# A nanobody against a Halobacteriales DUF7344 protein

The starting design is a nanobody (VHH) that sits on a mostly helical surface of its target, a DUF7344 domain-containing protein from Halobacteriales.

Target sequence: MTHGVDEATVRDKRLEDAGIDSNRLGDALDDPHCQYLLQYLRDTTGSASISDCATYVVSQITDSPQEEVSDDVLRRVQTWFYHGQLPMLDEHGVVEFDPDSRTVRLADDSPV

Starting nanobody: EVQLVESGGGLVQAGGSLRLSCVASGITLGNNFLAWYRQPPGNERDWVATISGGSTAYADSVKGRFTVSRDNAKNTLYLQMNSLEPEDTATYYCWDFKRDIWGQGTLVTVSS

Predicted complex (target, then binder):
């Protein structure tokens, strides 16, 4: 079976992909923290550190200048990004997360 | 006025279970970014678990044993702790990211 001109096969693959991605991504896209994270990444050329991502997201959620964001709050948000949000987005092909360098970028073939 | 109050701590034998509650007053928890931290005697506060929207993440030391959840009708955050070990002995705190507020803590002691 080929995926080229076989419309039934292509449709079946798209439905499987969309169903899996939309269930997981739907929950994430309803989360304002994820929405601001993705906005930041769309506006950033190349990779960003999770520290920079956390600073932006915290400033947006709290409506505070970035220089006024507490280091303790930033560390706790980075913990969430590192252990929860970024691994999930990476798993779904939305971002490319490098846990060793603690950097992330929007994936070239992101479904969102 | 605005408070988070933890309860449900106590003395339990190793292998036992406890459920901690964090009741909010003066604010609505909703789908907010909320976390549990713990402070073992003589040590710093360590991250335990986070819930944001419908997503959760856990420290490696508690994965599979602890479950964070919330009940918005009761404005309450929960931590279900199973298979407790002596190293889980700590004061447990809930934390609200948006307002950067903590509860007063509830002591959990796990005896061998």
């Amino acid at each position: 079976m080929t995926h080229g001109v076989d419309e039934a096969t292509v449709r079946d693959k798209r439905l499987e992909d969309a169903g899996i991605d939309s269930n997981r991504l739907g929950d994430a896209l309803d989360d304002p923290h994820c929405q601001y994270l993705l906005q930041y990444l769309r506006d950033t050329t190349g990779s960003a550190s999770i520290s920079d991502c956390a600073t932006y997201v915290v400033s947006q959620i709290t409506d505070s200048p970035q220089e006024e964001v507490s280091d303790d709050v930033l560390r706790r948000v980075q913990t969430w990004f590192y252990h929860g949000q970024l691994p999930m987005l990476d798993e779904h092909g939305v971002v490319e997360f490098d846990p060793d360098s603690r950097t992330v970028r929007l994936a070239d073939d992101s479904p969102v | 006025e605005v408070q988070l109050v933890e309860s449900g701590g106590g003395l339990v034998q190793a292998g036992g279970s406890l459920r901690l509650s964090c009741v909010a007053s003066g604010i609505t928890l909703g789908n907010n970014f909320l976390a549990w931290y713990r402070q073992p005697p003589g040590n710093e506060r360590d991250w335990v678990a986070t819930i944001s929207g419908g997503s959760t993440a856990y420290a490696d030391s508690v994965k599979g044993r602890f479950t964070v959840s919330r009940d918005n009708a009761k404005n309450t955050l929960y931590l279900q702790m199973n298979s407790l070990e002596p190293e889980d002995t700590a004061t447990y705190y809930c934390w609200d990211f948006k307002r950067d507020i903590w509860g007063q803590g509830t002591l959990v002691t796990v005896s061998s």

Residues are numbered sequentially along each chain, not by an antibody scheme. The binder's CDR2 loop gathers around target Trp80, joined by Phe33 from CDR1. In CDR3, Phe97 rests on a largely hydrophobic patch, while binder Tyr37, Trp95, Asp100 and Trp102 surround target Arg76. All structures and binding changes described here come from computation, not measurement.

## CDR1 and CDR2 around target Trp80

Binder Ala57, in CDR2, lies against target Trp80 and His83, so what does Ala57Leu do? The variant ranks far lower than the starting design. It has no reliably predicted pose, and one guess is that leucine's branched shape fits poorly here.

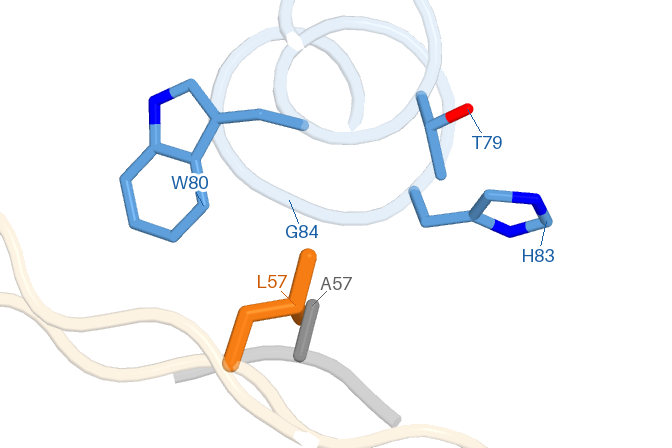
Ala57Leu near target Trp80 and His83, with the old side chain gray, the new one orange and target residues blue. Here and below, any dashes link polar atoms that lie close in one sampled model; the discussion ignores those that don't recur across predictions.

What about Phe33Asp, replacing the CDR1 ring that touches target His33, Val77 and Trp80? This is computed to be strongly unfavorable. The binder cannot be placed with confidence, plausibly because burying a charge among these side chains is costly.

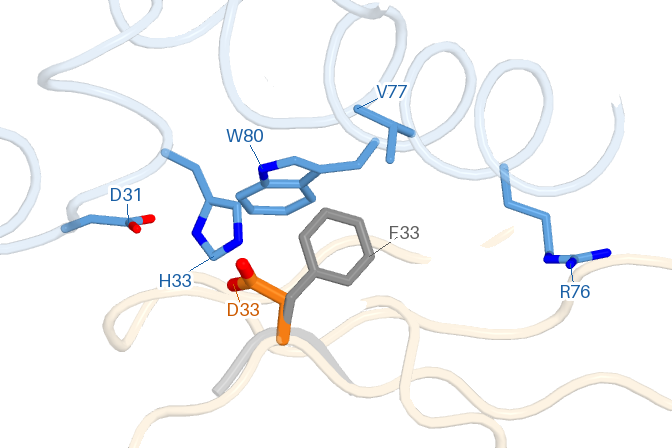
Phe33Asp, laid onto the earlier design's pose, with target His33, Val77 and Trp80.

Ser52 in CDR2 hydrogen-bonds to target Asp31 and His33 and touches Trp80. How does Ser52Asp fare? It ranks lower. The aspartate hydrogen-bonds to target His33 and Trp80 but sits near Asp31, where repulsion between like charges probably outweighs those bonds. Binder Phe97 also loses contact with target His33.

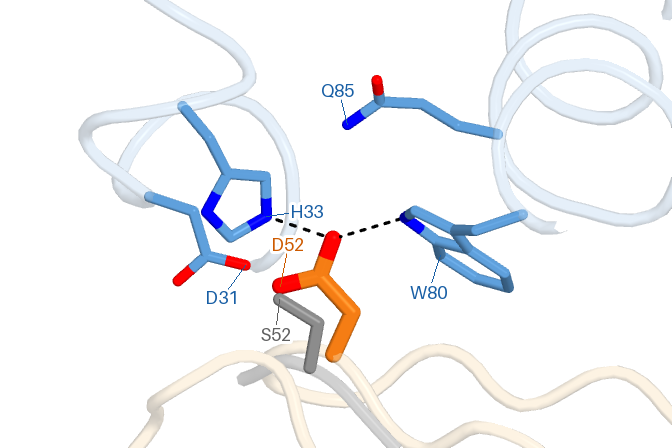
Ser52Asp beside target Asp31, His33 and Trp80.

Would a positive charge, Phe33Arg, suit the ring's place among target His33, Val77 and Trp80? The variant ranks much lower. No dependable pose emerges, and together with the aspartate result, this suggests the site resists charge of either sign.

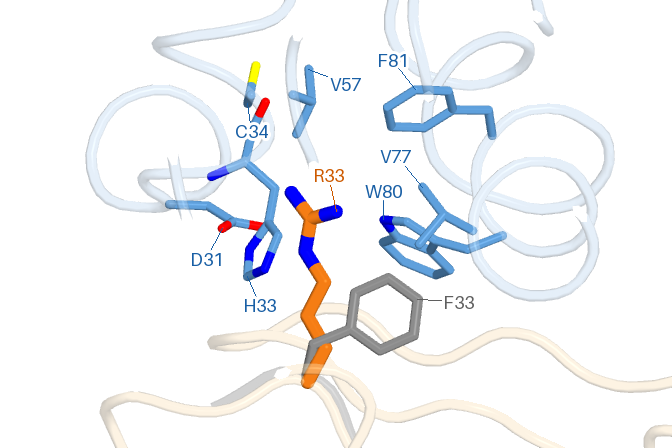
Phe33Arg, overlaid on the earlier design's pose, with target Asp31, His33, Val77 and Trp80.

## Beside target His33 and Val77

Phe97 in CDR3 contacts target His33, Val58, Ile61, Val73 and Val77. What happens with Phe97His? The mutation is computed to be highly unfavorable. The pose is uncertain, but a polar ring is likely a poor partner for valine and isoleucine.

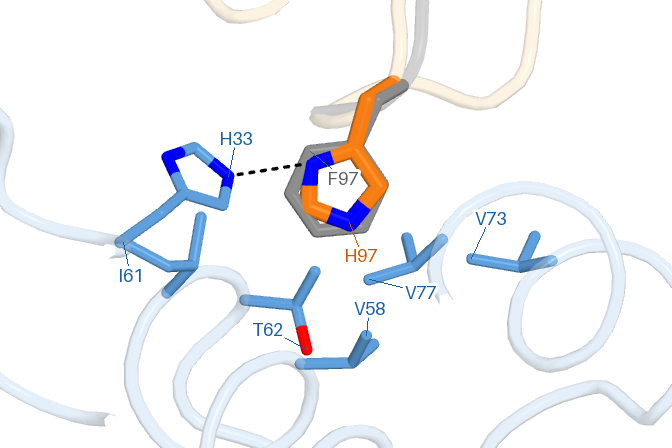
Phe97His among target His33, Val58, Ile61, Val73 and Val77.

How does Phe33Met do, putting a flexible chain where the ring meets target His33, Val77 and Trp80? It ranks higher and becomes the working design, the basis for further mutations and comparisons. Methionine keeps the His33 and Trp80 contacts but drops Val77. It may settle more easily between the target's rings, though the contacts alone don't explain the gain.

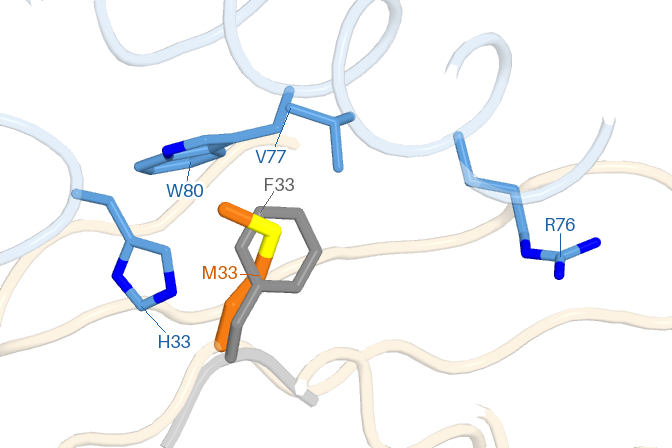
Phe33Met with target His33, Val77 and Trp80.

## CDR3 and CDR2 along the helices

Asp100 in CDR3 touches target Val73 and forms a salt bridge with Arg76. What if Asp100Arg reverses its charge? The variant ranks far below the working design. Its placement is unresolved, probably because the swap removes the salt bridge and brings two positive charges together.

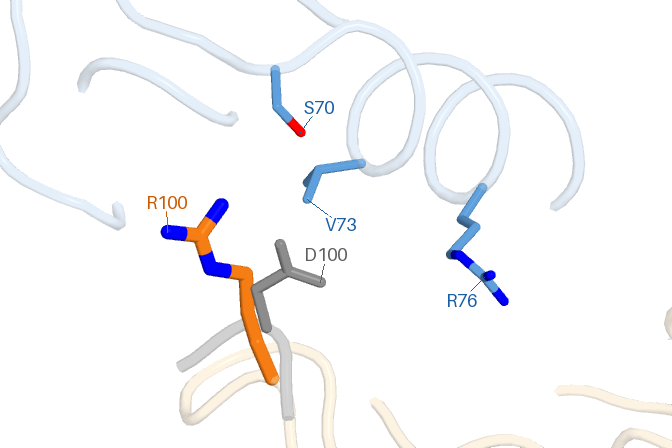
Asp100Arg near target Val73 and Arg76.

What does Ala57Phe do at alanine's spot against target Trp80 and His83? The ranking is essentially unchanged, and alanine stays. The ring keeps Trp80 and trades His83 for target Gly84, Gln85 and Met88. Binder Ser55 leaves Trp80 and hydrogen-bonds to the backbone of target Ala28, while binder Thr56's backbone bonds to target Arg24. Gains and losses may cancel, and size alone cannot explain the leucine result.

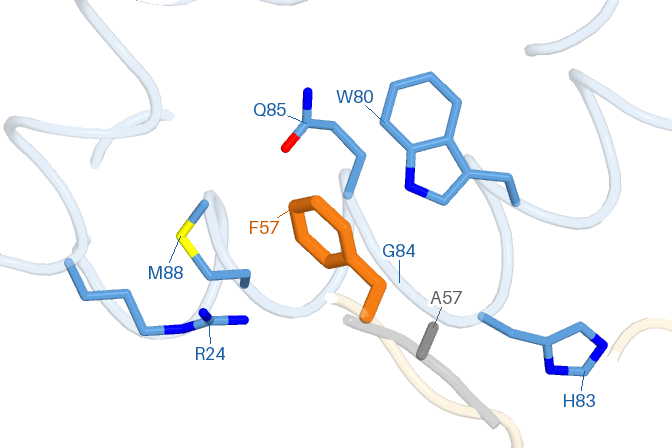
Ala57Phe with target Trp80, Gly84, Gln85 and Met88.

Can an uncharged side chain, Asp100Leu, stand in for the aspartate at target Val73 and Arg76? It is computed to be very unfavorable. Leucine retains Val73 but cannot form the salt bridge, and binder Phe97 shifts onto Arg76, leaving target His33, Val58 and Ile61. The charge pair may help position CDR3.

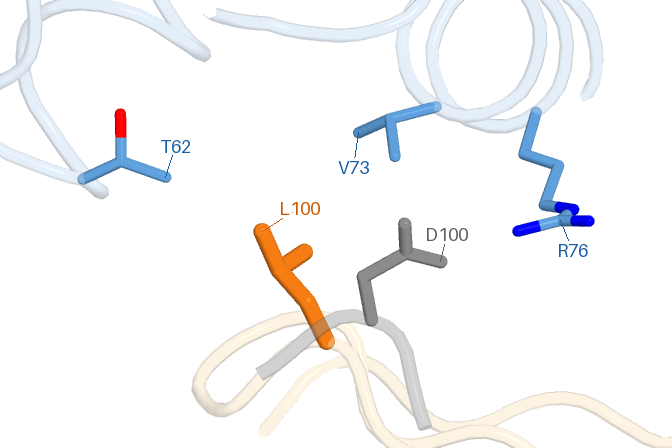
Asp100Leu beside target Thr62, Val73 and Arg76.

Gly53 in CDR2 only grazes target Asp31, so what comes of Gly53Asp? This variant ranks lower. The new side chain presses against Asp31, and as at binder position 52, neighboring negative charges are the likely cost.

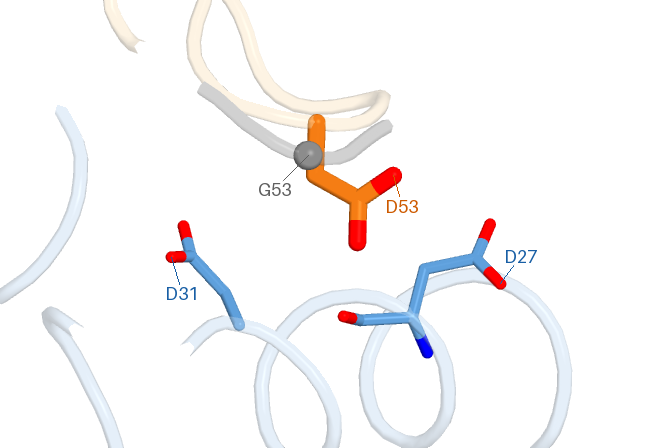
Gly53Asp near target Asp27 and Asp31.

What if Phe97Trp enlarges the ring lying on target His33, Val58, Ile61, Val73 and Val77? The result ranks much lower. Tryptophan hydrogen-bonds to target His33 and reaches Thr62, but loses Val73 and Val77, and binder Asp100 loses its salt bridge. The extra bulk seems to unseat the loop.

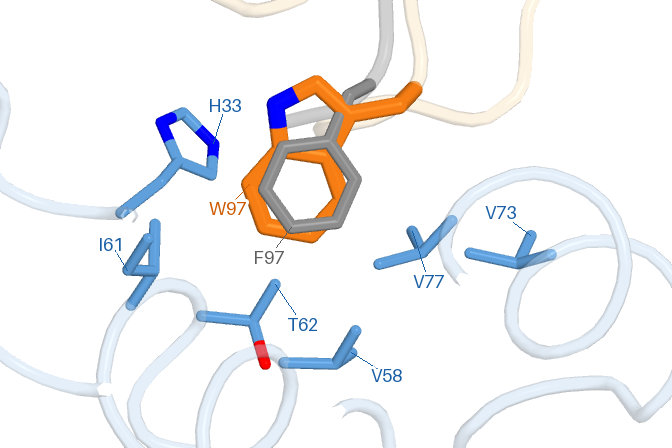
Phe97Trp among target His33, Val58, Ile61 and Thr62.

## The rim of target Trp80

Thr56 in CDR2 makes only glancing contact with target Trp80. Does Thr56Met change anything? It is computed to be roughly neutral and is not kept. Methionine also just brushes Trp80, suggesting that this side chain contributes little.

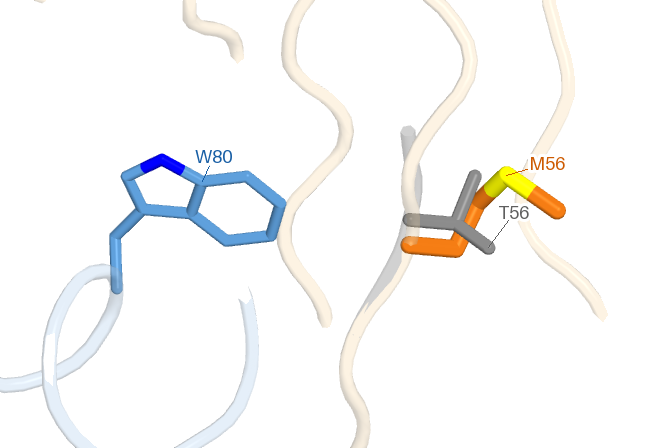
Thr56Met with target Trp80.

Thr50, also in CDR2, rests directly on target Trp80, so how does Thr50Asn compare? It ranks lower than the working design. Asparagine still touches Trp80, so the contacts offer no clear reason.

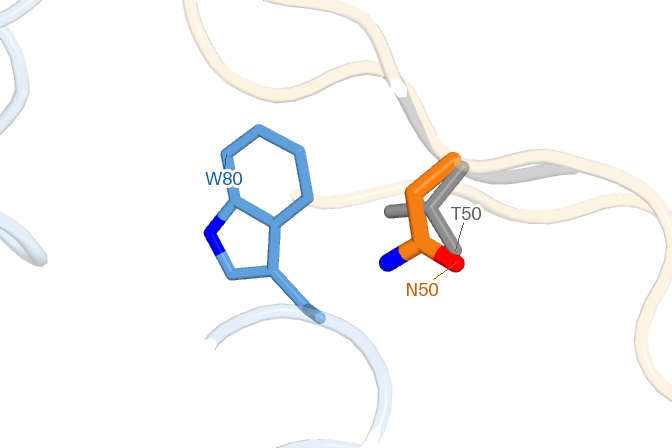
Thr50Asn beside target Trp80.

And Thr50Val, which keeps threonine's shape against target Trp80 but swaps its hydroxyl for a methyl? This is computed to be sharply unfavorable. The Trp80 contact survives, while binder Ala57 loses target His83. Both substitutions together suggest that threonine's branching and hydroxyl matter in combination.

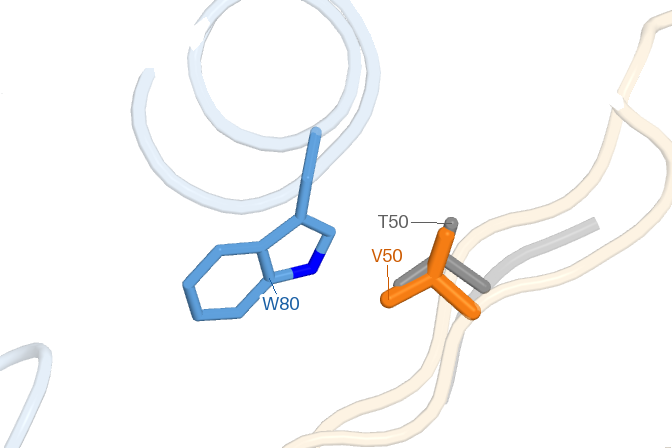
Thr50Val next to target Trp80.

Binder Met33 sits against target His33 and Trp80. What does Met33His bring? The mutation is computed to be favorable and is carried into the working design. The binder's histidine keeps both contacts, regains target Val77 and hydrogen-bonds to the target's His33. A largely uncharged ring that can both pack and hydrogen-bond probably explains the gain.

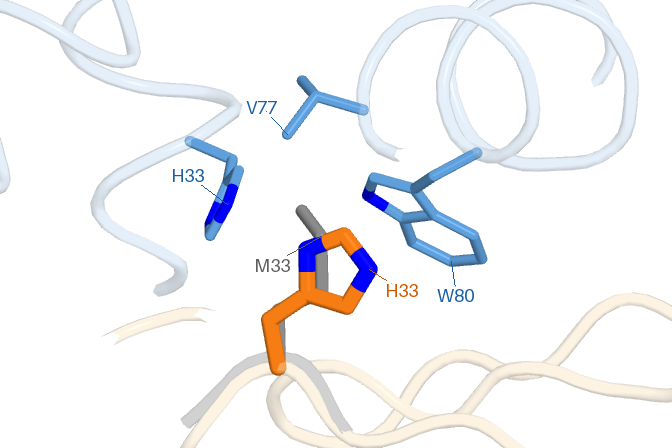
Met33His with target His33, Val77 and Trp80.

Ser55 in CDR2 also leans on target Trp80, so what follows from Ser55Phe? The variant ranks far lower. The ring keeps Trp80 and adds target Arg24, Asp27, Ala28, Gly84, Gln85 and Met88, and binder Thr56's backbone hydrogen-bonds to Arg24. However, binder His33 loses target Val77, and binder Ala57 loses target Trp80 and His83. The new contacts apparently displace more valuable ones.

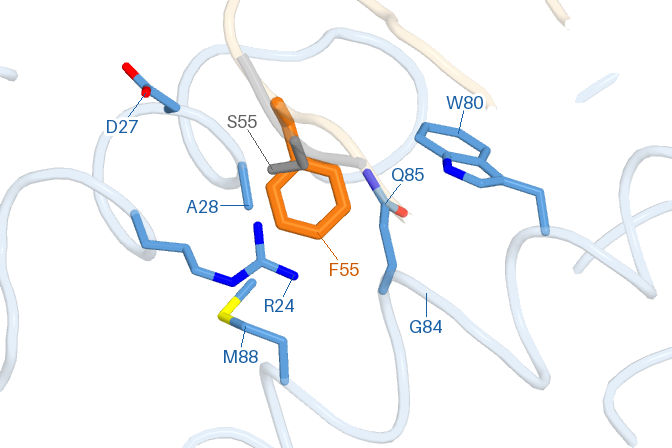
Ser55Phe among target Arg24, Ala28, Trp80, Gln85 and Met88.

## The hydrophobic patch under CDR3

With histidine now at binder position 33, how does Phe97Trp fare on the patch of target His33, Val58, Ile61, Val73 and Val77? Again it is computed to be strongly unfavorable. This time there is no trustworthy pose, consistent with a ring too large for the site.

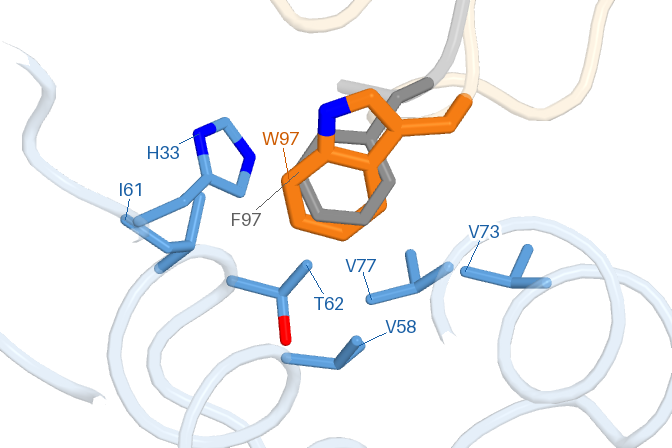
Phe97Trp with target His33, Val58, Ile61, Val73 and Val77.

What if Phe97Leu takes the ring off that same patch? It ranks about level with the working design, which keeps phenylalanine. Leucine holds target Val58, Ile61 and Val77. Binder Ser52 takes over from binder His33 in hydrogen-bonding to target His33, while binder His33 and Ala57 lose target Val77 and His83, respectively. Hydrophobicity appears to matter more here than aromaticity.

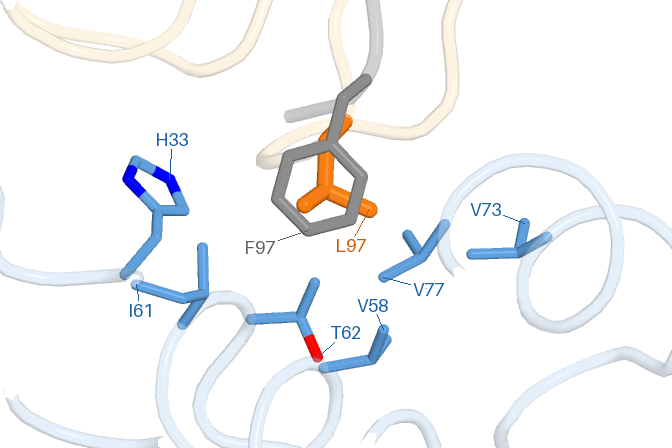
Phe97Leu near target Val58, Ile61 and Val77.

How about Phe97Tyr, adding a hydroxyl to the ring that covers this patch? The variant ranks far lower. Its pose cannot be predicted reliably, perhaps because the hydroxyl adds length and polarity in a snug, oily site.

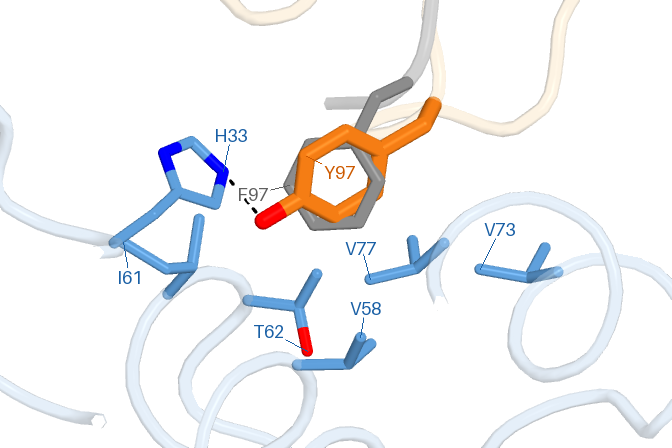
Phe97Tyr among target His33, Val58, Ile61, Val73 and Val77.

## The whole interface

The best design differs from the start only by Phe33His, reached by way of methionine. It ranks far higher than the starting nanobody, and its interface is predicted with confidence.

Final nanobody: EVQLVESGGGLVQAGGSLRLSCVASGITLGNNHLAWYRQPPGNERDWVATISGGSTAYADSVKGRFTVSRDNAKNTLYLQMNSLEPEDTATYYCWDFKRDIWGQGTLVTVSS

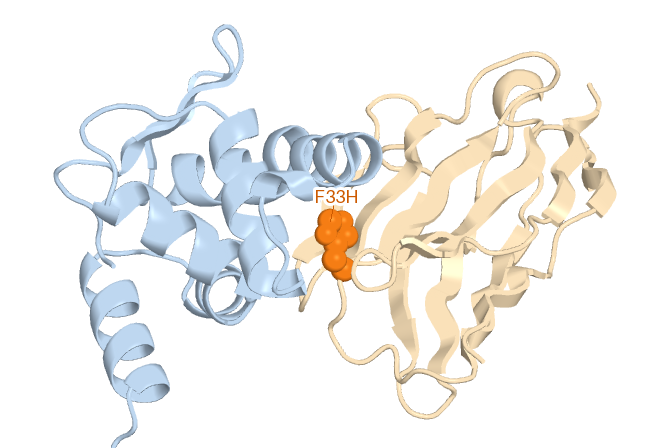
The final complex, with the target pale blue, the binder pale orange and the Phe33His side chain as orange spheres.

The predictions favor an uncharged residue at binder position 33, with histidine the best tried, packing against target Val77 and Trp80 and hydrogen-bonding to target His33. At binder position 97 they favor phenylalanine or leucine on the hydrophobic patch over larger or more polar rings. They also favor keeping binder Asp100 paired with target Arg76. Binder Tyr37, Trp95 and Trp102 flank that arginine, and binder Trp47 covers target Thr79 and His83, though these aromatics are untested.

Around target Trp80, the modelled preference is for binder Thr50, Ser52 and Ser55, with alanine or phenylalanine at 57 and some latitude at 56. The predictions argue against charge at binder position 33, acidic side chains near target Asp31, leucine at binder position 57 and a bulky ring at 55, even though that ring touches more of the target.